The starting design is a 67-residue minibinder whose two helices lie against a mostly helical surface of its target, a DUF5082 domain-containing protein from Butyrivibrio.

Target sequence: MGRHSEIHELEREIARCEEELRVLDSKERIIRRLQAEIADEVETPVKSYDMTLADGFRGTLESNAEDMKSQIYSETRRAQDHTSEFLSDMARARERIREHIEKCQRRIDHLWAEIEAESRNNAM

Starting design: MDDDDDEEEEGAKEAKDFFEGILSRVARLLEGIVEEMADLVGTEAAEKVKDSLDSIKDIAKQFAKMP

The two are predicted to dock like this:
């Protein structure tokens, strides 16, 4: 009666939590791919760019270009570090969701045990 | 005489094109990251990534103004 209704609500809650985990998995994969693209297409080429190969950068122009190169690399690293912080936040959120699922499952198991115990007592 | 000026201008233009390409690429990729973050819930980390994206865009504007 009340126990069966609560079990159904808990099963729906578990299904919602599992869908949230699938969404977070998908988002994590996309973000990690974009991070890798930034590392390969931005960080590596910028870090290895040799200003001496661009003969037009002499004196003041070379100094300004080195400052800009350094600034671009630094801001890109900053963004990557903050993105990694966000991924860590996602991992903690996923763990909390998994813990909630386990609690719901344990509650379901307990409610079934009560239903069965009540049935045995009534049959006596 | 005129050849030396042309070569110096071409080298500076090549470097400028390289970094403008880099800045455009990182801005686009960071916008993709920020977009994914926005679907989940604003966090302190997401706002910091937006701040870095804004800084990259400001660098690009400064670079475009250089002769």
């Amino acid at each position: 009666m009340g126990r069966h209704s609560e079990i159904h609500e808990l099963e729906r809650e578990i299904a919602r939590c599992e869908e949230e985990l699938r969404v977070l998995d998908s988002k994590e994969r996309i973000i990690r791919r974009l991070q890798a693209e930034i590392a390969d297409e931005v960080e590596t080429p910028v870090k290895s760019y040799d200003m001496t190969l661009a003969d037009g950068f002499r004196g003041t122009l070379e100094s300004n270009a080195e400052d800009m190169k350094s600034q671009i690399y630094s801001e890109t690293r900053r963004a990557q570090d903050h993105t990694s912080e966000f991924l860590s936040d996602m991992a903690r959120a996923r763990e909390r969701i998994r813990e909630h699922i386990e609690k719901c499952q344990r509650r379901i198991d307990h409610l079934w045990a009560e239903i069965e115990a009540e049935s045995r007592n009534n049959a006596m | 005489m005129d050849d030396d000026d042309d070569e110096e201008e071409e080298g500076a233009k090549e470097a400028k094109d390289f970094f403008e390409g880099i800045l455009s690429r990182v801005a686009r990729l960071l916008e993709g990251i920020v977009e994914e973050m926005a679907d989940l819930v604003g966090t302190e980390a997401a706002e910091k990534v937006k701040d870095s994206l804004d800084s990259i865009k400001d660098i690009a504007k400064q670079f475009a103004k250089m002769p």

The binder's first helix lays a largely nonpolar face, including F18, I22, L29 and I33, along the target from Y49 to L34. L40 in the connecting loop meets target L24 and M90, and the second helix runs back from target F86 to M68.

Every structure and binding effect described here is computed, not measured. Each variant makes one replacement in the template, the best design so far.

## Variant 1: F18N

Problem: Binder F18, in the first helix, rests on target P45 and Y49. Does F18N bring about stronger predicted binding than the template's?

Solution: No, predicted binding weakens greatly, and F18 stays. Asparagine finds no steady partner, and binder I22 loses target V42 and V46. A small polar amide probably cannot cover the proline and tyrosine rings as phenylalanine does.

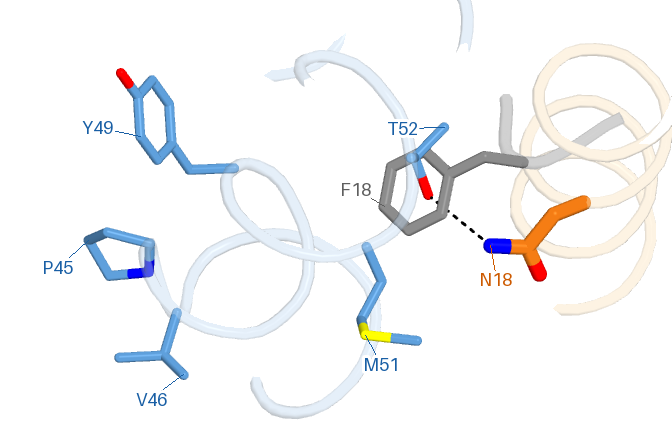
F18N, with the old side chain in gray, the new one in orange, and target residues including P45, V46 and Y49 in blue. Dashes in these pictures mark polar contacts in a single prediction; only those that persist from model to model count as bonds in the text.

## Variant 2: L29Y

Problem: Binder L29, in the first helix, lies against target E37 and I38. Does L29Y damage modelled binding?

Solution: It doesn't; modelled binding is stable, and the template keeps leucine. Tyrosine touches the same two residues, which suggests room for a ring but little use for the extra bulk.

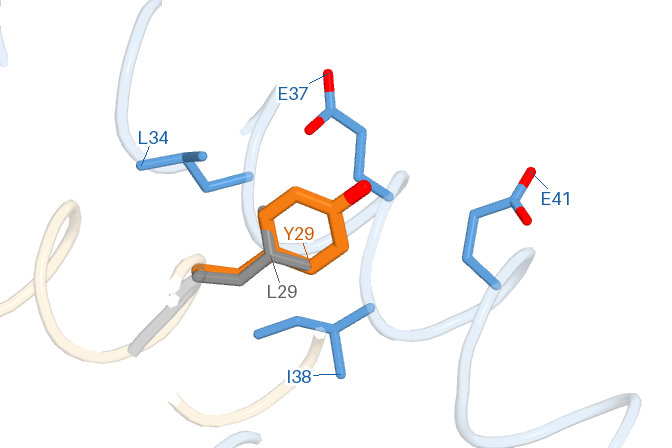
L29Y beside target L34, E37, I38 and E41.

## Variant 3: I59L

Problem: Binder I59, in the second helix, contacts target M68, Q71 and I72. Is I59L harmful or helpful?

Solution: Helpful, the prediction says, and L59 enters the template. Leucine lies against target Q71 and E75. Elsewhere, binder A15 gains target Y49 and binder E36 gains a backbone hydrogen bond with target K27, although other contacts lapse. Leucine has isoleucine's size but branches farther from the backbone and favors helices more, so shape or helix stability may account for the gain.

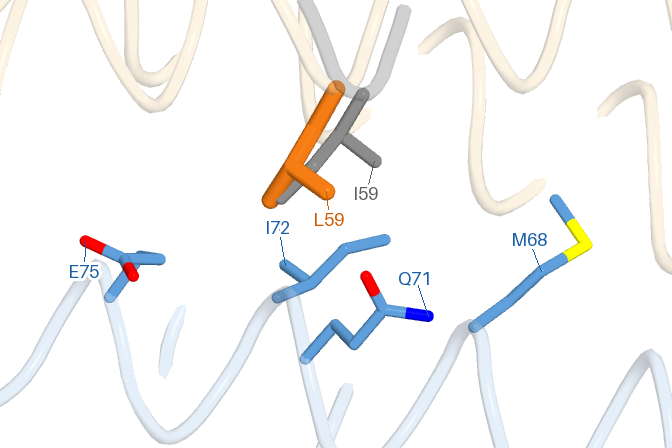
I59L among target M68, Q71, I72 and E75.

## Variant 4: G32A

Problem: Binder G32, in the first helix, only grazes target L34. Is it true that G32A would leave binding unaffected?

Solution: Yes, predicted binding is essentially unaffected, so glycine remains. The new methyl group settles against target L34, but seems too small an addition to matter.

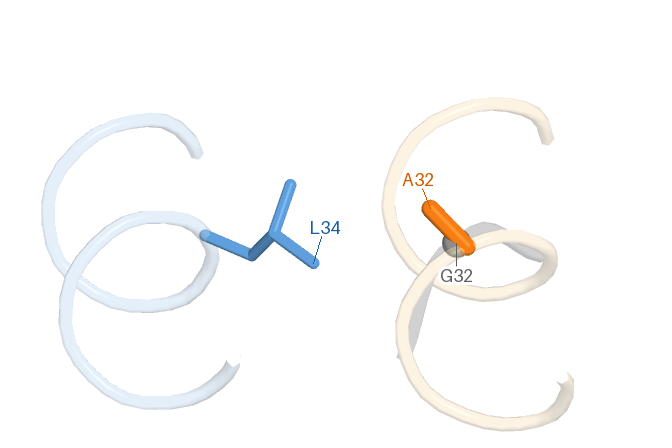
G32A next to target L34.

## Variant 5: F18N

Problem: In the template carrying L59, binder F18 still covers target P45 and Y49. What is the binding consequence of F18N here?

Solution: Greatly reduced binding is predicted, and the replacement is dropped. N18 again holds no lasting contact, binder I22 loses target V42 and V46, and binder V26 also leaves V42. The ring appears to help seat the following turns of its helix.

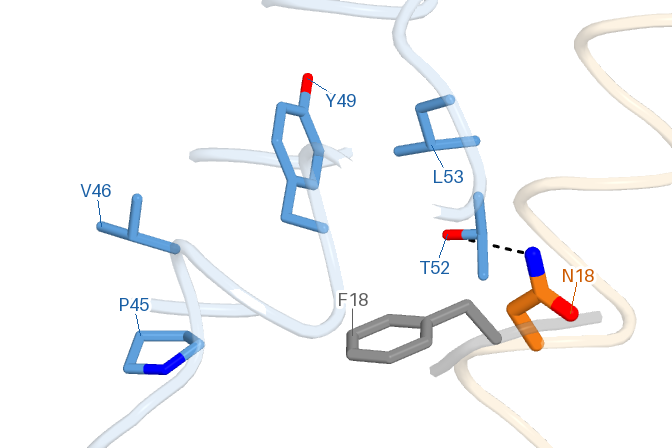
F18N near target P45, V46 and Y49.

## Variant 6: G11K

Problem: Binder G11, early in the first helix, has no regular partner on the target. Does G11K bring about stronger binding?

Solution: No; computed binding matches the template, which stands. Lysine merely brushes target A54 and forms no salt bridge with target D55, so its charge probably stays mostly in solvent.

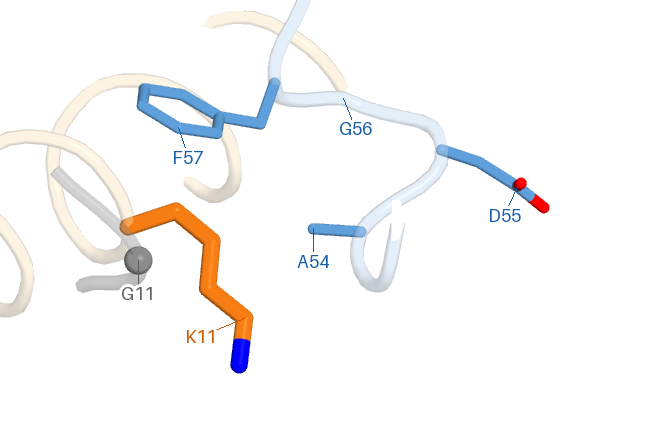
G11K beside target A54, D55, G56 and F57.

## Variant 7: Q62N

Problem: Binder Q62, in the second helix, just reaches target Q71. Would you expect Q62N to damage binding?

Solution: It doesn't; predicted binding holds steady, and Q62 is retained. The shorter amide makes no consistent contact, suggesting that the original touch contributes little.

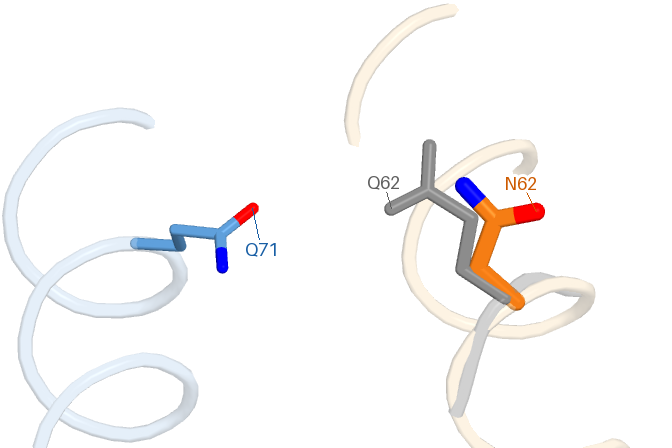
Q62N with target Q71.

## Variant 8: E36Y

Problem: Binder E36, late in the first helix, has a salt bridge and a backbone hydrogen bond with target K27, and leans on target I30 and I31. Is E36Y harmful or helpful?

Solution: Harmful, by the prediction, so glutamate stays. Tyrosine keeps both isoleucine contacts but loses both links to K27. A neutral ring apparently cannot make up for the missing charge pair.

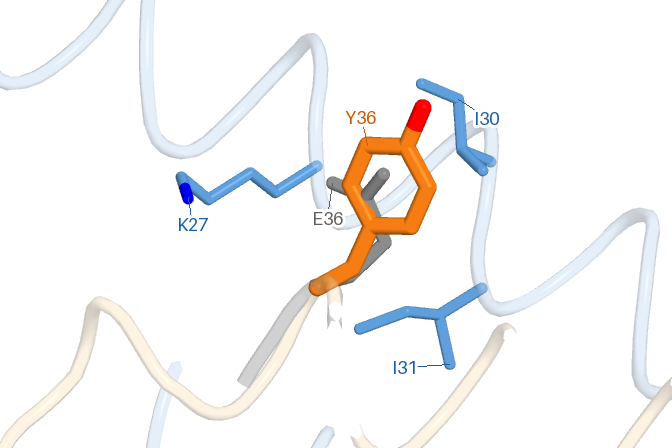
E36Y facing target K27, I30 and I31.

## Variant 9: E7R

Problem: Binder E7, near the start of the first helix, makes no lasting target contact. Is it true that the charge reversal E7R would leave binding unaffected?

Solution: Yes, modelled binding is about the same, and the template is unchanged. Arginine does form a salt bridge with D55 in a target loop. At the edge of an interface, competition from water and the cost of ordering a flexible side chain may cancel the benefit.

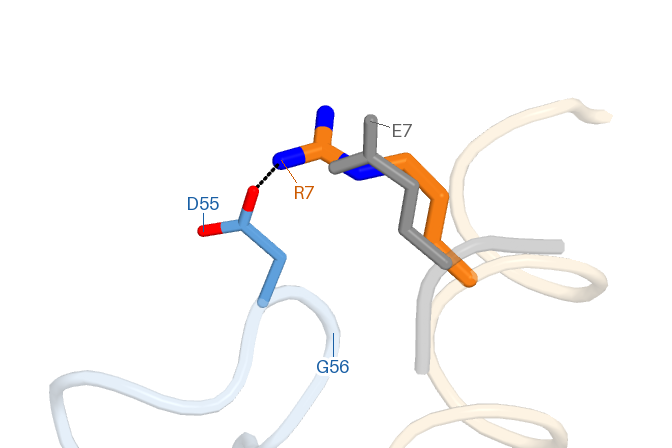
E7R near target D55 and G56.

## Variant 10: F19V

Problem: Binder F19, in the first helix, touches target Y49, M51, M68, K69 and I72. How would you summarise the binding consequence of F19V?

Solution: Unaltered predicted binding, and F19 remains. Valine reaches only target A65 and M68, while binder F18 gains target V46 and binder I22 gains target I72. These neighbors may compensate for the missing ring, so a well-connected residue need not be indispensable.

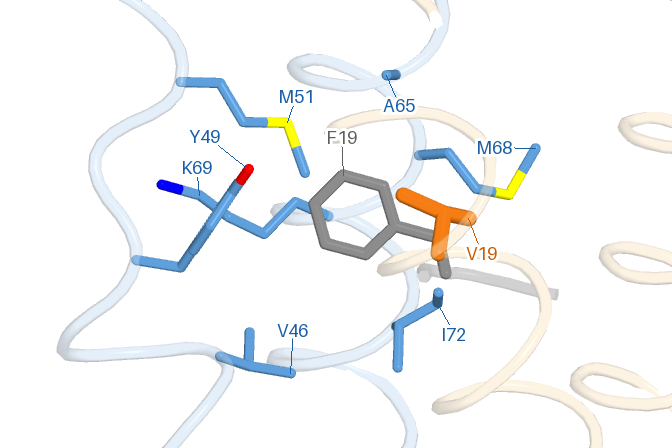
F19V among target Y49, M51, A65, M68, K69 and I72.

## Variant 11: L59K

Problem: Binder L59 lies along target Q71 and E75. Does L59K bring about stronger binding than the template's?

Solution: No, predicted binding weakens, and leucine is kept. Lysine touches both residues and hydrogen-bonds to Q71, yet forms no salt bridge with E75. Partly burying its charge probably costs more than the hydrogen bond returns.

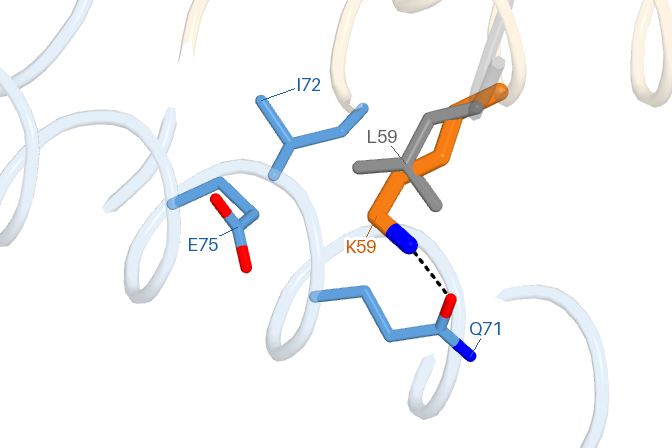
L59K beside target Q71, I72 and E75.

## Variant 12: E36D

Problem: Binder E36 pairs with target K27 and rests on target I30 and I31. Does E36D, with the same charge and one carbon fewer, damage binding?

Solution: It does; modelled binding suffers badly, and E36 stays. Aspartate keeps the salt bridge and the I31 contact, but loses I30 and the backbone hydrogen bond. Charge alone seems insufficient. Shorter reach and aspartate's lower helix preference may both contribute.

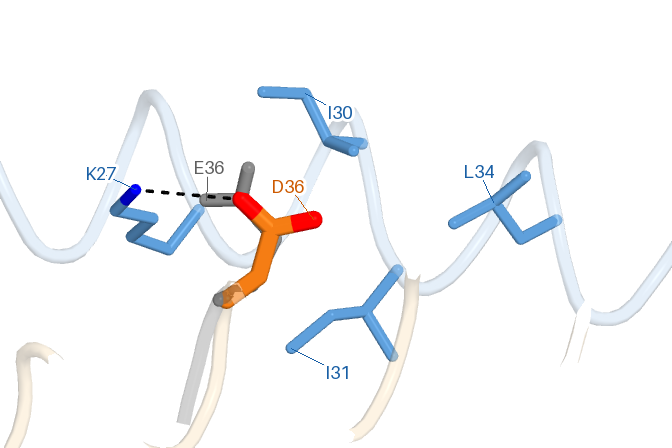
E36D with target K27, I30, I31 and L34.

## Variant 13: E36F

Problem: Binder E36 has both a charged partner, target K27, and nonpolar ones, target I30 and I31. Is the hydrophobic replacement E36F harmful or helpful?

Solution: Harmful to predicted binding, so it is set aside. Like tyrosine, phenylalanine holds the isoleucines and gives up K27. Taken together, the replacements suggest that this site needs glutamate's combination of charge and length.

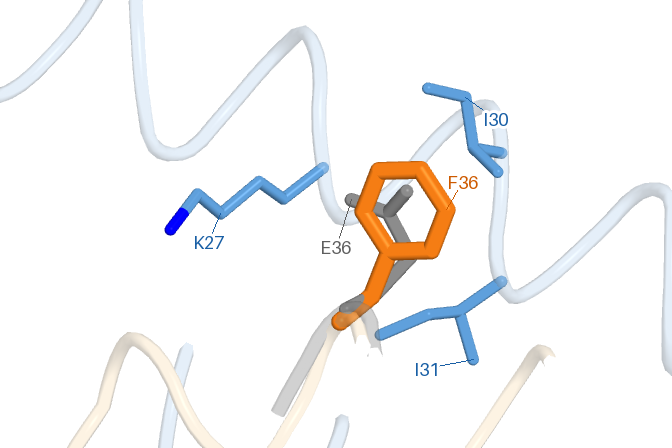
E36F facing target K27, I30 and I31.

## Variant 14: L40Y

Problem: L40, in the binder's connecting loop, nestles among target L24, K27, F86 and M90. Is it true that L40Y would leave binding unaffected?

Solution: Yes, computed binding hardly differs, and leucine remains. Tyrosine contacts only L24 and F86 of that group, but its broad ring may offset the loss of the others.

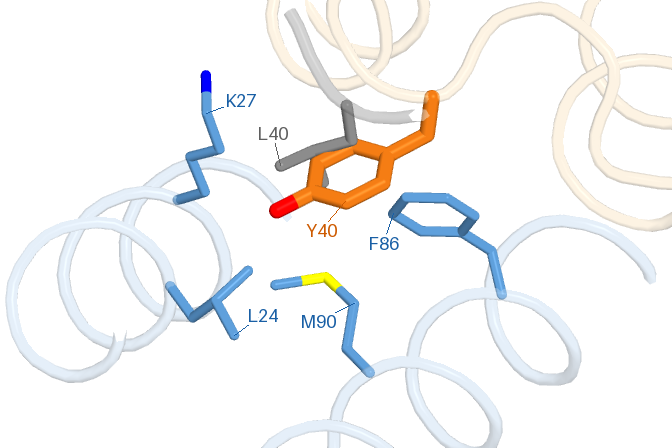
L40Y among target L24, K27, F86 and M90.

## Variant 15: F63A

Problem: Binder F63, late in the second helix, presses against target M68 and I72. What is the binding consequence of F63A?

Solution: Enhanced binding is predicted, and A63 joins L59 in the template. Alanine still touches M68, while binder F18, F19 and M37 gain target V46, A65 and T83, respectively. Removing the ring may let the helices settle better, though some of these contacts also appear in variants that bring no gain.

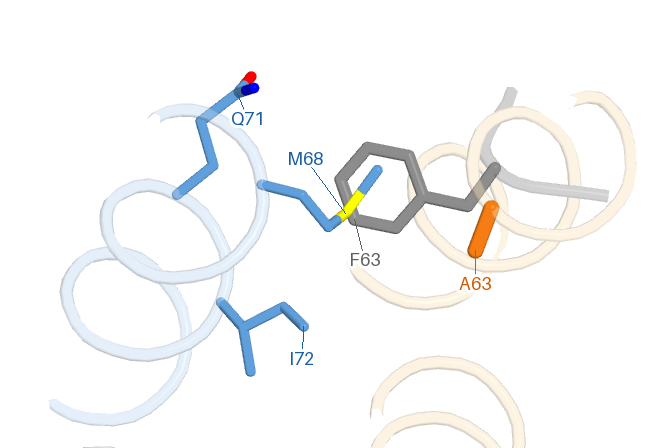
F63A beside target M68, Q71 and I72.

## Variant 16: M37L

Problem: Binder M37, near the end of the first helix, contacts target T83 and F86. Does M37L bring about stronger binding than the new template's?

Solution: No, modelled binding weakens, and methionine stays. Leucine keeps F86 but loses T83, and neighboring binder E36 loses its backbone hydrogen bond with target K27. Methionine's longer, unbranched chain probably fits this space better.

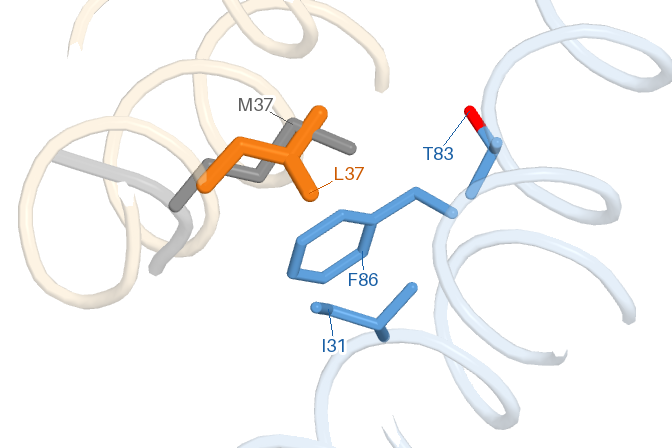
M37L near target I31, T83 and F86.

## Variant 17: A15M

Problem: Binder A15, in the first helix, sits against target Y49. Does A15M damage binding?

Solution: It doesn't; predicted binding is stable, and the template keeps alanine. Methionine reaches target R58 and A65 instead of Y49, apparently an even trade.

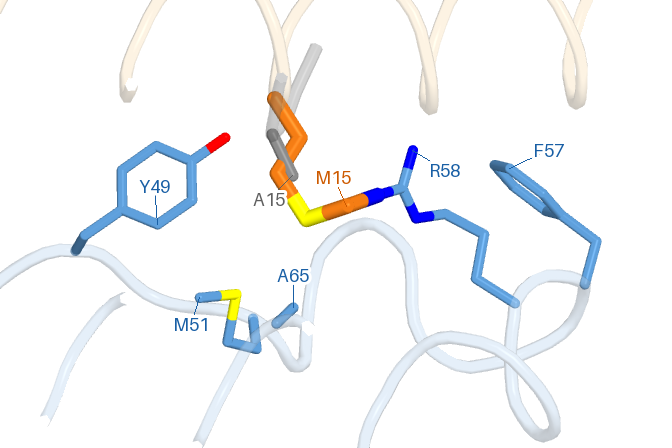
A15M among target Y49, M51, F57, R58 and A65.

## Variant 18: A45K

Problem: Binder A45, early in the second helix, lies against target E85 and F86. Is A45K harmful or helpful?

Solution: Harmful, according to the prediction, and A45 is retained. Lysine only skims F86 and makes no salt bridge with E85. Binder A46 loses target F86, and binder E36 and D39 each lose a contact with target K27. The long side chain probably disturbs a close approach that alanine allows.

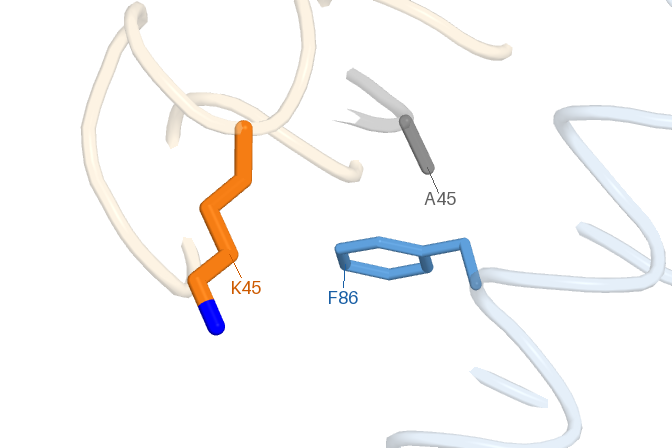
A45K beside target F86, with the old binder laid onto the new pose.

## What this target wants

The best design carries I59L and F63A. It is predicted to bind far better than the starting design, and its interface is modelled with confidence.

Final design: MDDDDDEEEEGAKEAKDFFEGILSRVARLLEGIVEEMADLVGTEAAEKVKDSLDSIKDLAKQAAKMP

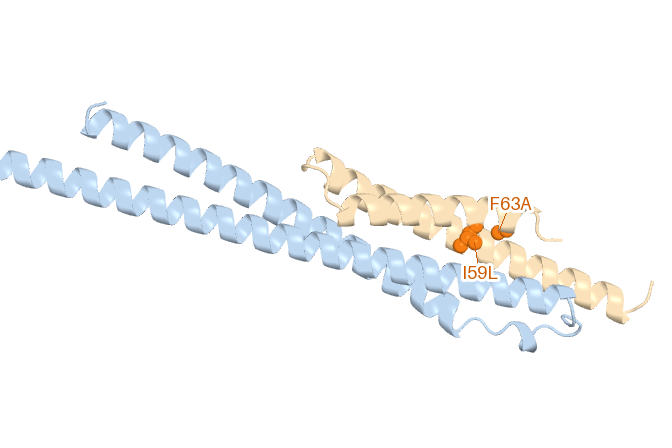
The final complex, with the target in pale blue, the binder in pale orange, and the side chains from I59L and F63A as orange spheres.

On the binder's first helix, the predictions favor a phenylalanine at 18 over target P45 and Y49, a glutamate at 36 that reaches both target K27 and the nearby isoleucines, and a flexible methionine at 37 against target T83 and F86. On the second helix they favor modest nonpolar side chains: alanine at 45 beside target F86, leucine at 59 along target Q71 and E75, and alanine at 63 against target M68.

Binder positions 7, 11, 15, 19, 29, 32, 40 and 62 each tolerate the one replacement tried, without predicted gain. The predictions argue against a small polar residue at 18, a shorter acid or an aromatic ring at 36, leucine at 37, and lysine at 45 or 59, even with a target glutamate close by. Overall, they favor side chains whose length and shape fit the target's helices over added bulk or charge.